Biochemist: The target is the outer membrane lipoprotein Blc from Bordetella.

Target sequence: MPRHFVCTLLAALGLAGLAHAAPPPKAVAIDPQRYAGKWYEIARLPTPLQRRCVGDVTVEYTVAPQSALHIDNRCRTKHGDVAAMSGLAVPREQAAGAQYRAEFLQPTPDYWIIGLDSEYRWAVVGSPDRKTLWILSRTPQLPASLLEQARQAARAQGYRLDELRYTPQR

Starting minibinder: MSFYFLFAELFHADGLPPEIRAAKRERIAALIKLANSDDPNTRALAEEFLRRLLEKLKELGDPDDREDIERIEEFFRRR

This is the structural model for those sequences.
Amino acid sequence: MPRHFVCTLLAALGLAGLAHAAPPPKAVAIDPQRYAGKWYEIARLPTPLQRRCVGDVTVEYTVAPQSALHIDNRCRTKHGDVAAMSGLAVPREQAAGAQYRAEFLQPTPDYWIIGLDSEYRWAVVGSPDRKTLWILSRTPQLPASLLEQARQAARAQGYRLDELRYTPQR
Amino acid sequence: MSFYFLFAELFHADGLPPEIRAAKRERIAALIKLANSDDPNTRALAEEFLRRLLEKLKELGDPDDREDIERIEEFFRRR
């Protein structure tokens, strides 16, 4: 029996039997200066982080030192108040130090920009395990053709969108 | 360019759930530890996030953040 046949058989059984995760999605290149500014959340997969958010979800990115981006998330709650979250997007190259990776990133939410419109009209941010995802837009409503492009970018990266929720924007 | 996204939750109208507040405290402790790292890139990123976080916590004025604010301020005073 050739080695190739044995490997093929094990790979086939492994894929069917073990359900090993597909390769992680690929982060896309961005220009931080163009990416900066205000984005509206158009849609998301459900997440506990936003269970109190009922709409008007926005993300503002501000250029920070070392090509990082300050992140300011905001949403309207059912009580009419604003909830806020602060964050930092760190380039993977600068986060490569062993101590930084070992102590800061674990156990940390890890989100990647996995889709981006060539004219920066929409962006898709998602987690490597594909359980969280956001579709972001420069405008509070995204035209249907651009929204479909963003959804296809997410599907091309292996995200399932059947639970996708559309975010009310005023 | 690929990014890791690092977050600290600041505020919910009904207060932070206990598990989220515990994670927030652990994140601040980890940032302070990283800001004392021998690696200059790690230090600079951790300090930048700590400085921004301190600013936002003070703006919110939540009494439950007082210990974390004092811890971050003490870190910067020792510099």

Structural biologist: Every structure and binding outcome here is computed, and none is measured.

Biochemist: Does F3G give the binder better affinity than the starting design has?

Structural biologist: No, poorer predicted affinity. The binder's Phe3 lies in a loop against target Ile30, Leu69, Ala89, Val90 and Pro91. Glycine probably leaves this hydrophobic patch uncovered, and the variant has no reliable placement.

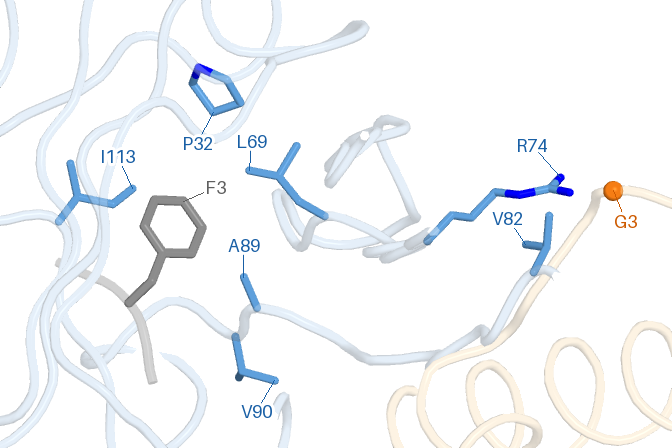
F3G with target Leu69, Ala89 and Val90, showing the old side chain in gray, the new in orange and target residues in blue. These views use one predicted model apiece and draw its polar contacts as dashes; some don't hold up in repeat predictions, and the text doesn't count them.

Biochemist: Does F3D give the target a stronger partner?

Structural biologist: No, a weaker one is predicted, again without a dependable pose. A charged aspartate seems no better than glycine at replacing the ring on that nonpolar surface.

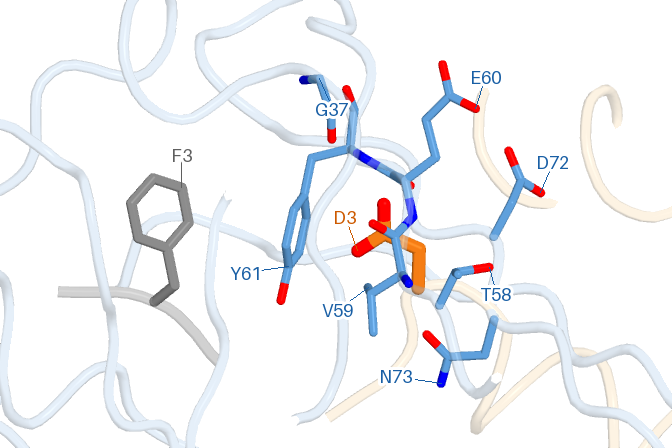
F3D with target Val59, Glu60 and Tyr61.

Biochemist: Which binds more tightly, the E48S variant or the baseline?

Structural biologist: The variant, by a large predicted margin, so it becomes the baseline. In the binder's second helix, serine keeps glutamate's contact with target Pro65 and hydrogen bond to His70, while binder Phe49 now rests against that histidine. The smaller side chain may let the helix settle better.

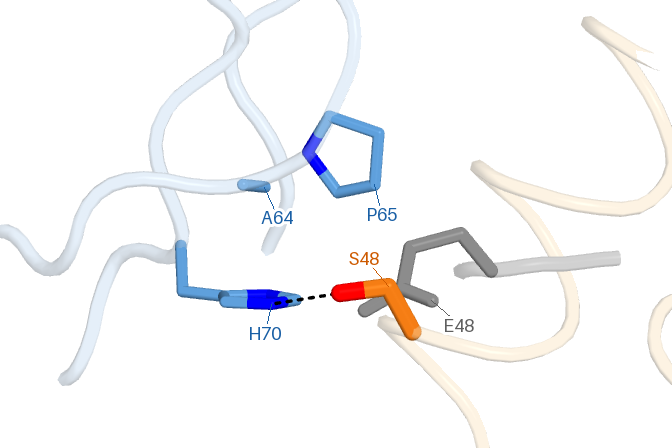
E48S with target Ala64, Pro65 and His70.

Biochemist: Does the A13M variant bind more or less avidly?

Structural biologist: Far less avidly, by prediction. The binder's loop residue Ala13 grazes target Asp81, whereas methionine finds no lasting contact and the binder sits differently. The longer side chain may not fit there.

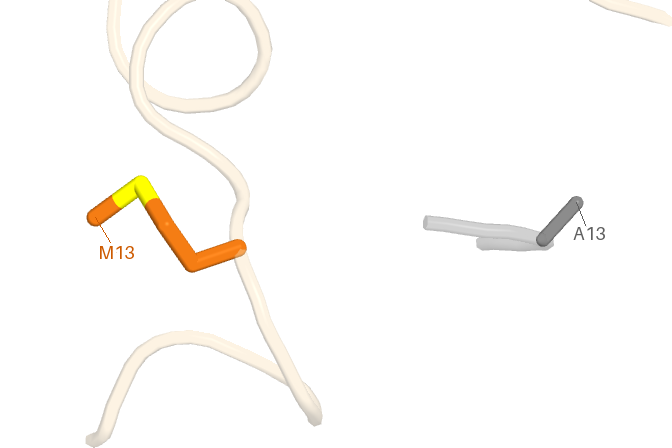
Close-up of A13M.

Biochemist: Does D14K make this a better binder?

Structural biologist: Yes, it is predicted to, and it carries forward. Either loop residue only brushes target Asp81, but lysine plausibly turns repulsion into attraction. Binder Leu10 gains a backbone hydrogen bond with target Ser86, while the binder's first three residues lose contacts.

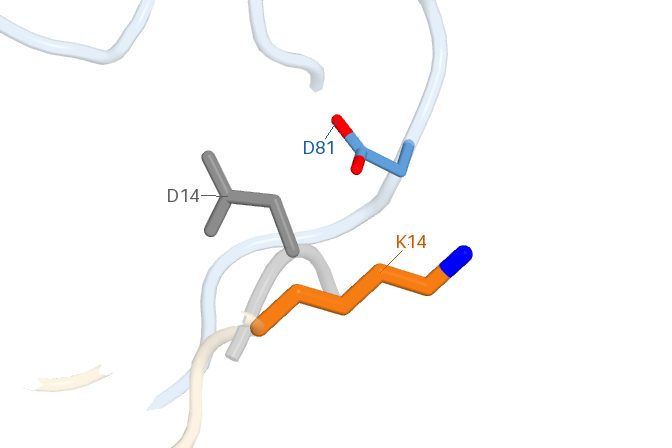
D14K with target Asp81.

Biochemist: Does F11M improve affinity over the baseline?

Structural biologist: No, predicted affinity is far poorer. Phe11, in the binder's second strand, leans on target Met85. Methionine holds no steady contact and the pose shifts, suggesting that the rigid ring helps position this strand.

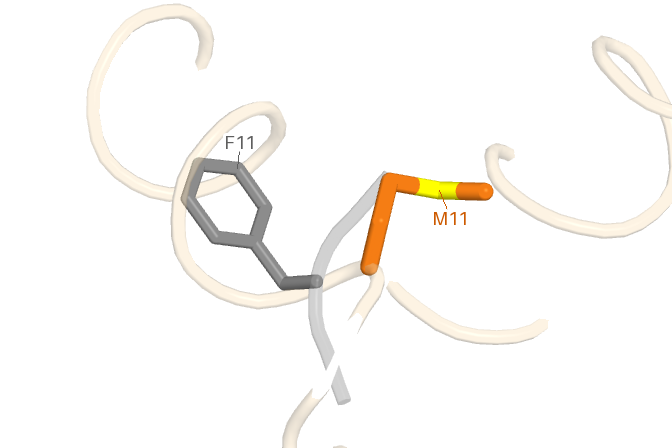
Close-up of F11M.

Biochemist: On the current baseline, does F3G give the target a stronger partner?

Structural biologist: Yes, a stronger one is predicted, and it is kept. Here binder Phe3 only skims target Ala27 and Pro91, so losing the ring probably costs less than before. Gly3 makes a backbone hydrogen bond with target Arg92, and binder Tyr4 covers much of the patch Phe3 occupies in the starting design. A mutation's value depends on the design around it.

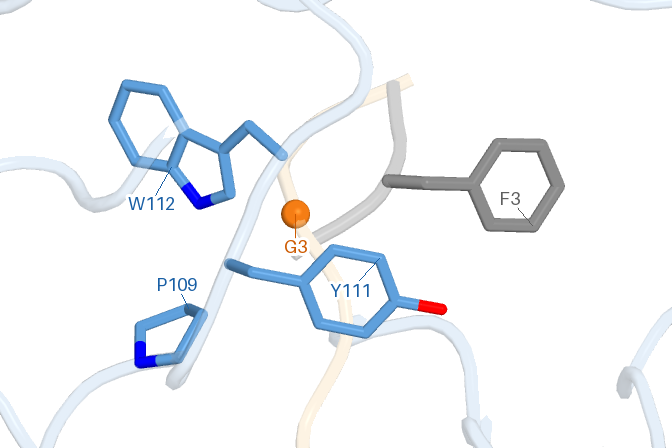
F3G with target Pro109, Tyr111 and Trp112.

Biochemist: Between the A44V variant and the baseline, which binds more tightly?

Structural biologist: The baseline, as modelled. Both side chains touch target Pro65 from the second helix, and the variant even adds contacts elsewhere, so contacts don't explain the loss. Valine's lower helix propensity might contribute.

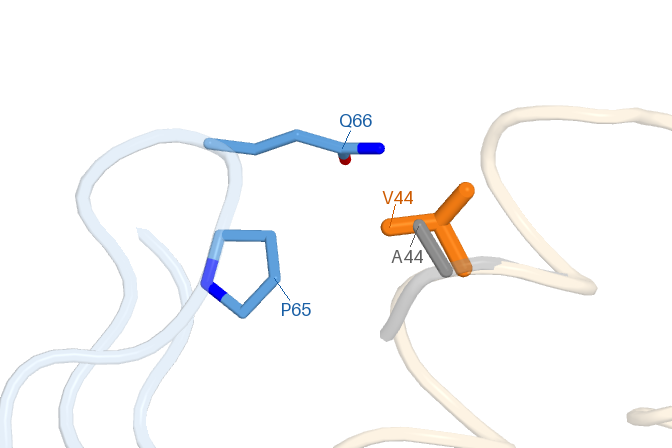
A44V with target Pro65 and Gln66.

Biochemist: Is binding more or less avid with E9Q?

Structural biologist: Much less avid, in the prediction. The binder's loop residue Glu9 lightly touches target Met85 and Ser86, while glutamine has no stable contact. The pose moves, and binder Gly3 loses its backbone bond to target Arg92. Such light contacts don't explain so large an effect.

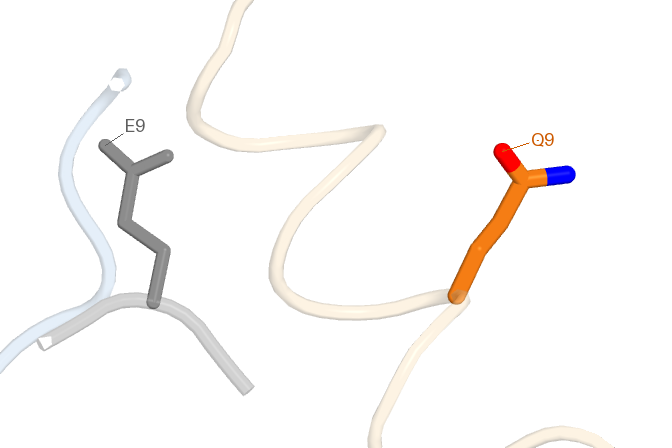
Close-up of E9Q.

Biochemist: Does R27L make a better binder?

Structural biologist: No, a far worse one is expected. Arg27, in the binder's first helix, lies against target Phe104, and with leucine no trustworthy pose emerges. Arginine's reach and positive charge may suit that aromatic ring.

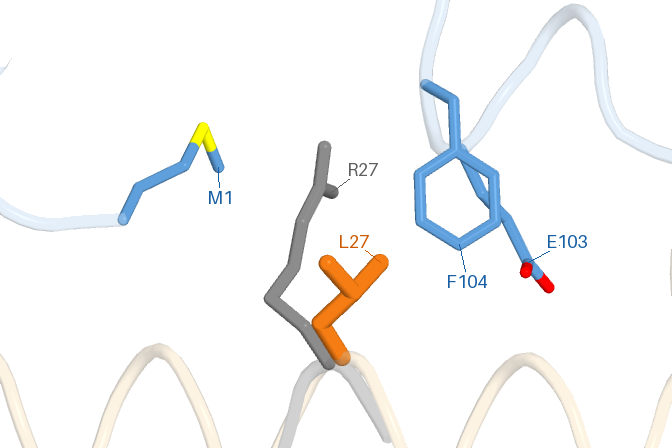
R27L with target Glu103 and Phe104.

Biochemist: Does R27F give better affinity?

Structural biologist: No, much poorer computed affinity. Phenylalanine still meets target Phe104, but the binder shifts and its Tyr4 leaves target Leu69 and Ala89. Both replacements suggest that hydrophobic contact alone cannot stand in for arginine.

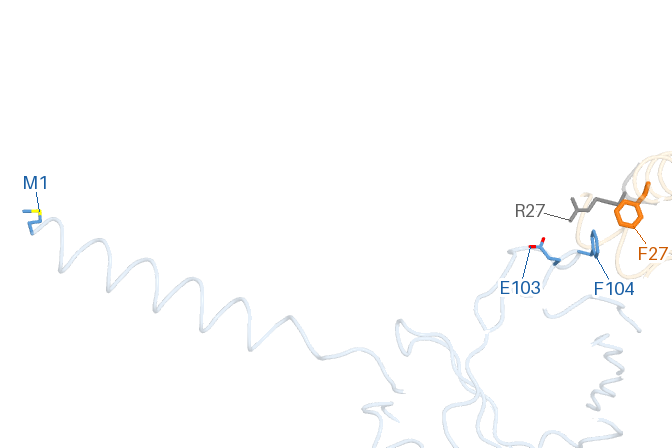
R27F with target Glu103 and Phe104.

Biochemist: Does the target get a stronger partner with L34R?

Structural biologist: No, an equivalent one is predicted, so the baseline stays. Leu34 in the first helix contacts target Tyr100 and Phe104. Arginine keeps the latter and forms a salt bridge with target Glu103, while binder Lys56 loses its bridge to target Glu60. Gains and losses may cancel.

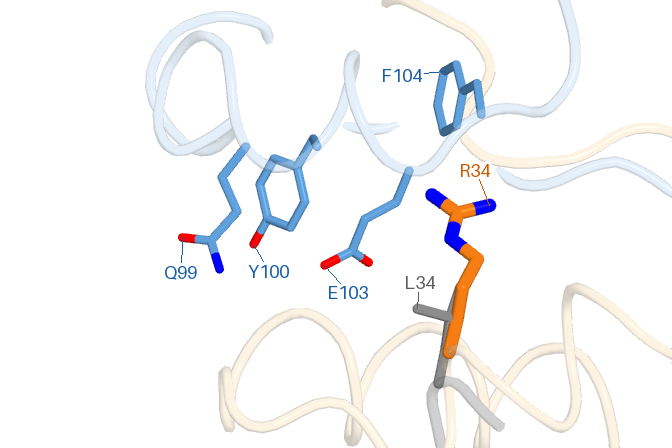
L34R with target Tyr100, Glu103 and Phe104.

Biochemist: Compare the K14Y variant with the baseline: which binds more tightly?

Structural biologist: The baseline, by a wide predicted margin. Binder Lys14 sits against target Asp81, whereas tyrosine finds no steady partner and the pose changes. With lysine ahead of both aspartate and tyrosine, positive charge seems useful here.

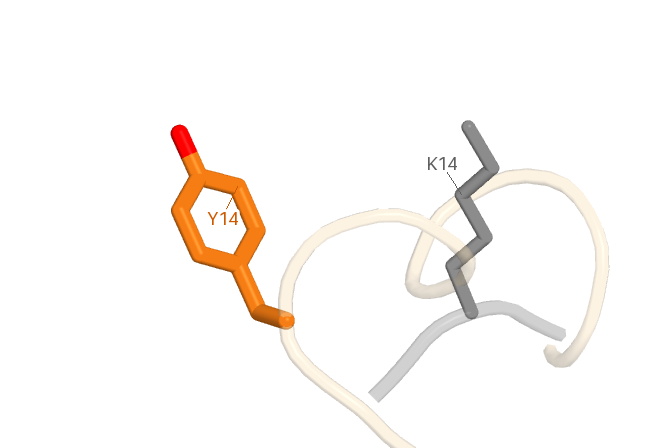
Close-up of K14Y.

Biochemist: Does the E9Y variant bind more or less avidly?

Structural biologist: About equally avidly, as computed, so it isn't kept. Tyrosine rests on target Met85, which glutamate only grazes. Negative charge therefore seems dispensable, and the ring's packing may compensate in a way glutamine cannot.

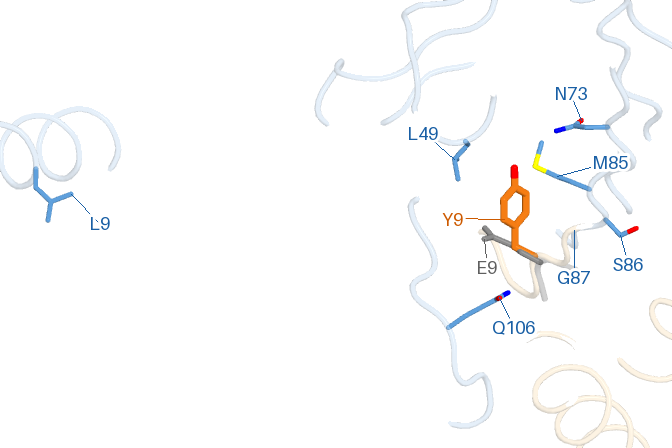
E9Y with target Met85, Ser86 and Gly87.

Biochemist: Is the binder better with L45T?

Structural biologist: No, it is predicted to be worse. From the second helix, Leu45 nestles among target Pro65, Gln66, Leu88 and Tyr100. Threonine retains target Leu88 and hydrogen-bonds to the backbone of Pro65, apparently too little to replace the lost packing. The helix also loses its salt bridges to target Glu60.

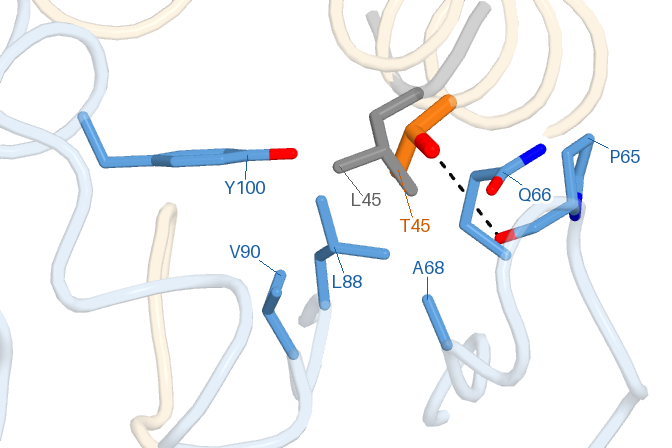
L45T with target Pro65, Gln66, Leu88 and Tyr100.

Biochemist: Does L6Q bring better affinity?

Structural biologist: No, far poorer predicted affinity. Leu6, in the binder's first strand, has only glancing contact with target Ile71, Leu88 and Ala89, yet the glutamine variant cannot be placed with confidence. Those contacts explain little, though a polar residue might unsettle the strand.

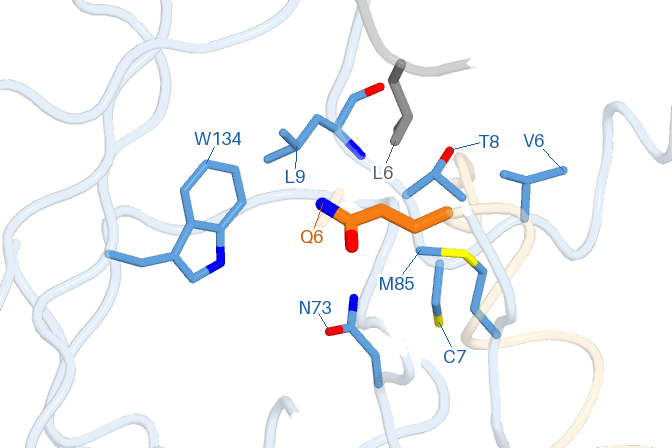
L6Q with target Asn73, Met85 and Trp134.

Biochemist: Does F5L make a stronger partner for the target?

Structural biologist: No, an equivalent one by prediction, and the baseline stands. In the first strand, leucine preserves the backbone bond to target Val90 and packing against Arg92 and Ala95, but loses target Arg101 and Leu105. New contacts elsewhere with target Glu103 and Phe104 may make up the difference.

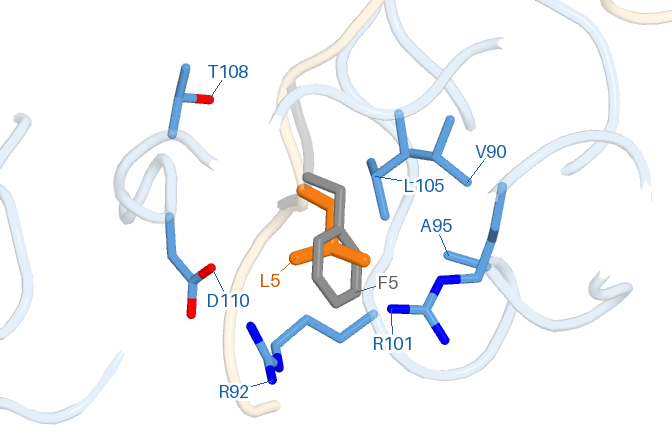
F5L with target Val90, Arg92, Ala95, Arg101 and Leu105.

Biochemist: Which design is best overall?

Structural biologist: The one carrying E48S, D14K and F3G, which is predicted to bind far better than the start.

Its sequence: MSGYFLFAELFHAKGLPPEIRAAKRERIAALIKLANSDDPNTRALAESFLRRLLEKLKELGDPDDREDIERIEEFFRRR

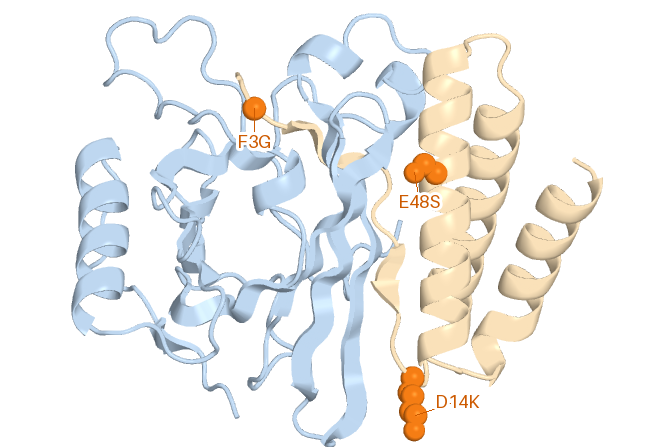
The whole final complex, with the target pale blue, the binder pale orange and side chains that differ from the start as orange spheres.

Biochemist: What does this target want from a binder?

Structural biologist: The predictions favor backbone pairing along target Ala84 to Arg92, through binder Gly3, Phe5, Phe7, Leu10 and His12. Large side chains at binder positions 4, 5, 7 and 11 add packing, with leucine serving about as well as phenylalanine at 5. Glycine is favored at 3 only in the setting where the ring has already left its hydrophobic patch.

They also favor lysine at 14 beside target Asp81 and arginine at 27 against target Phe104, while position 34 accepts leucine or arginine. The second helix does best with alanine at 44, leucine at 45 and a small hydrogen-bonding serine at 48, all around target Pro65. Farther along, binder Arg52, Lys56 and Glu59 form salt bridges with the target's patch of Glu60, Asp72 and Arg74.

The predictions argue against glutamine at 6 or 9, methionine at 11 or 13, tyrosine at 14 and hydrophobic replacements at 27. Several of these positions hardly touch the target, so light contact does not mean a residue is free to change.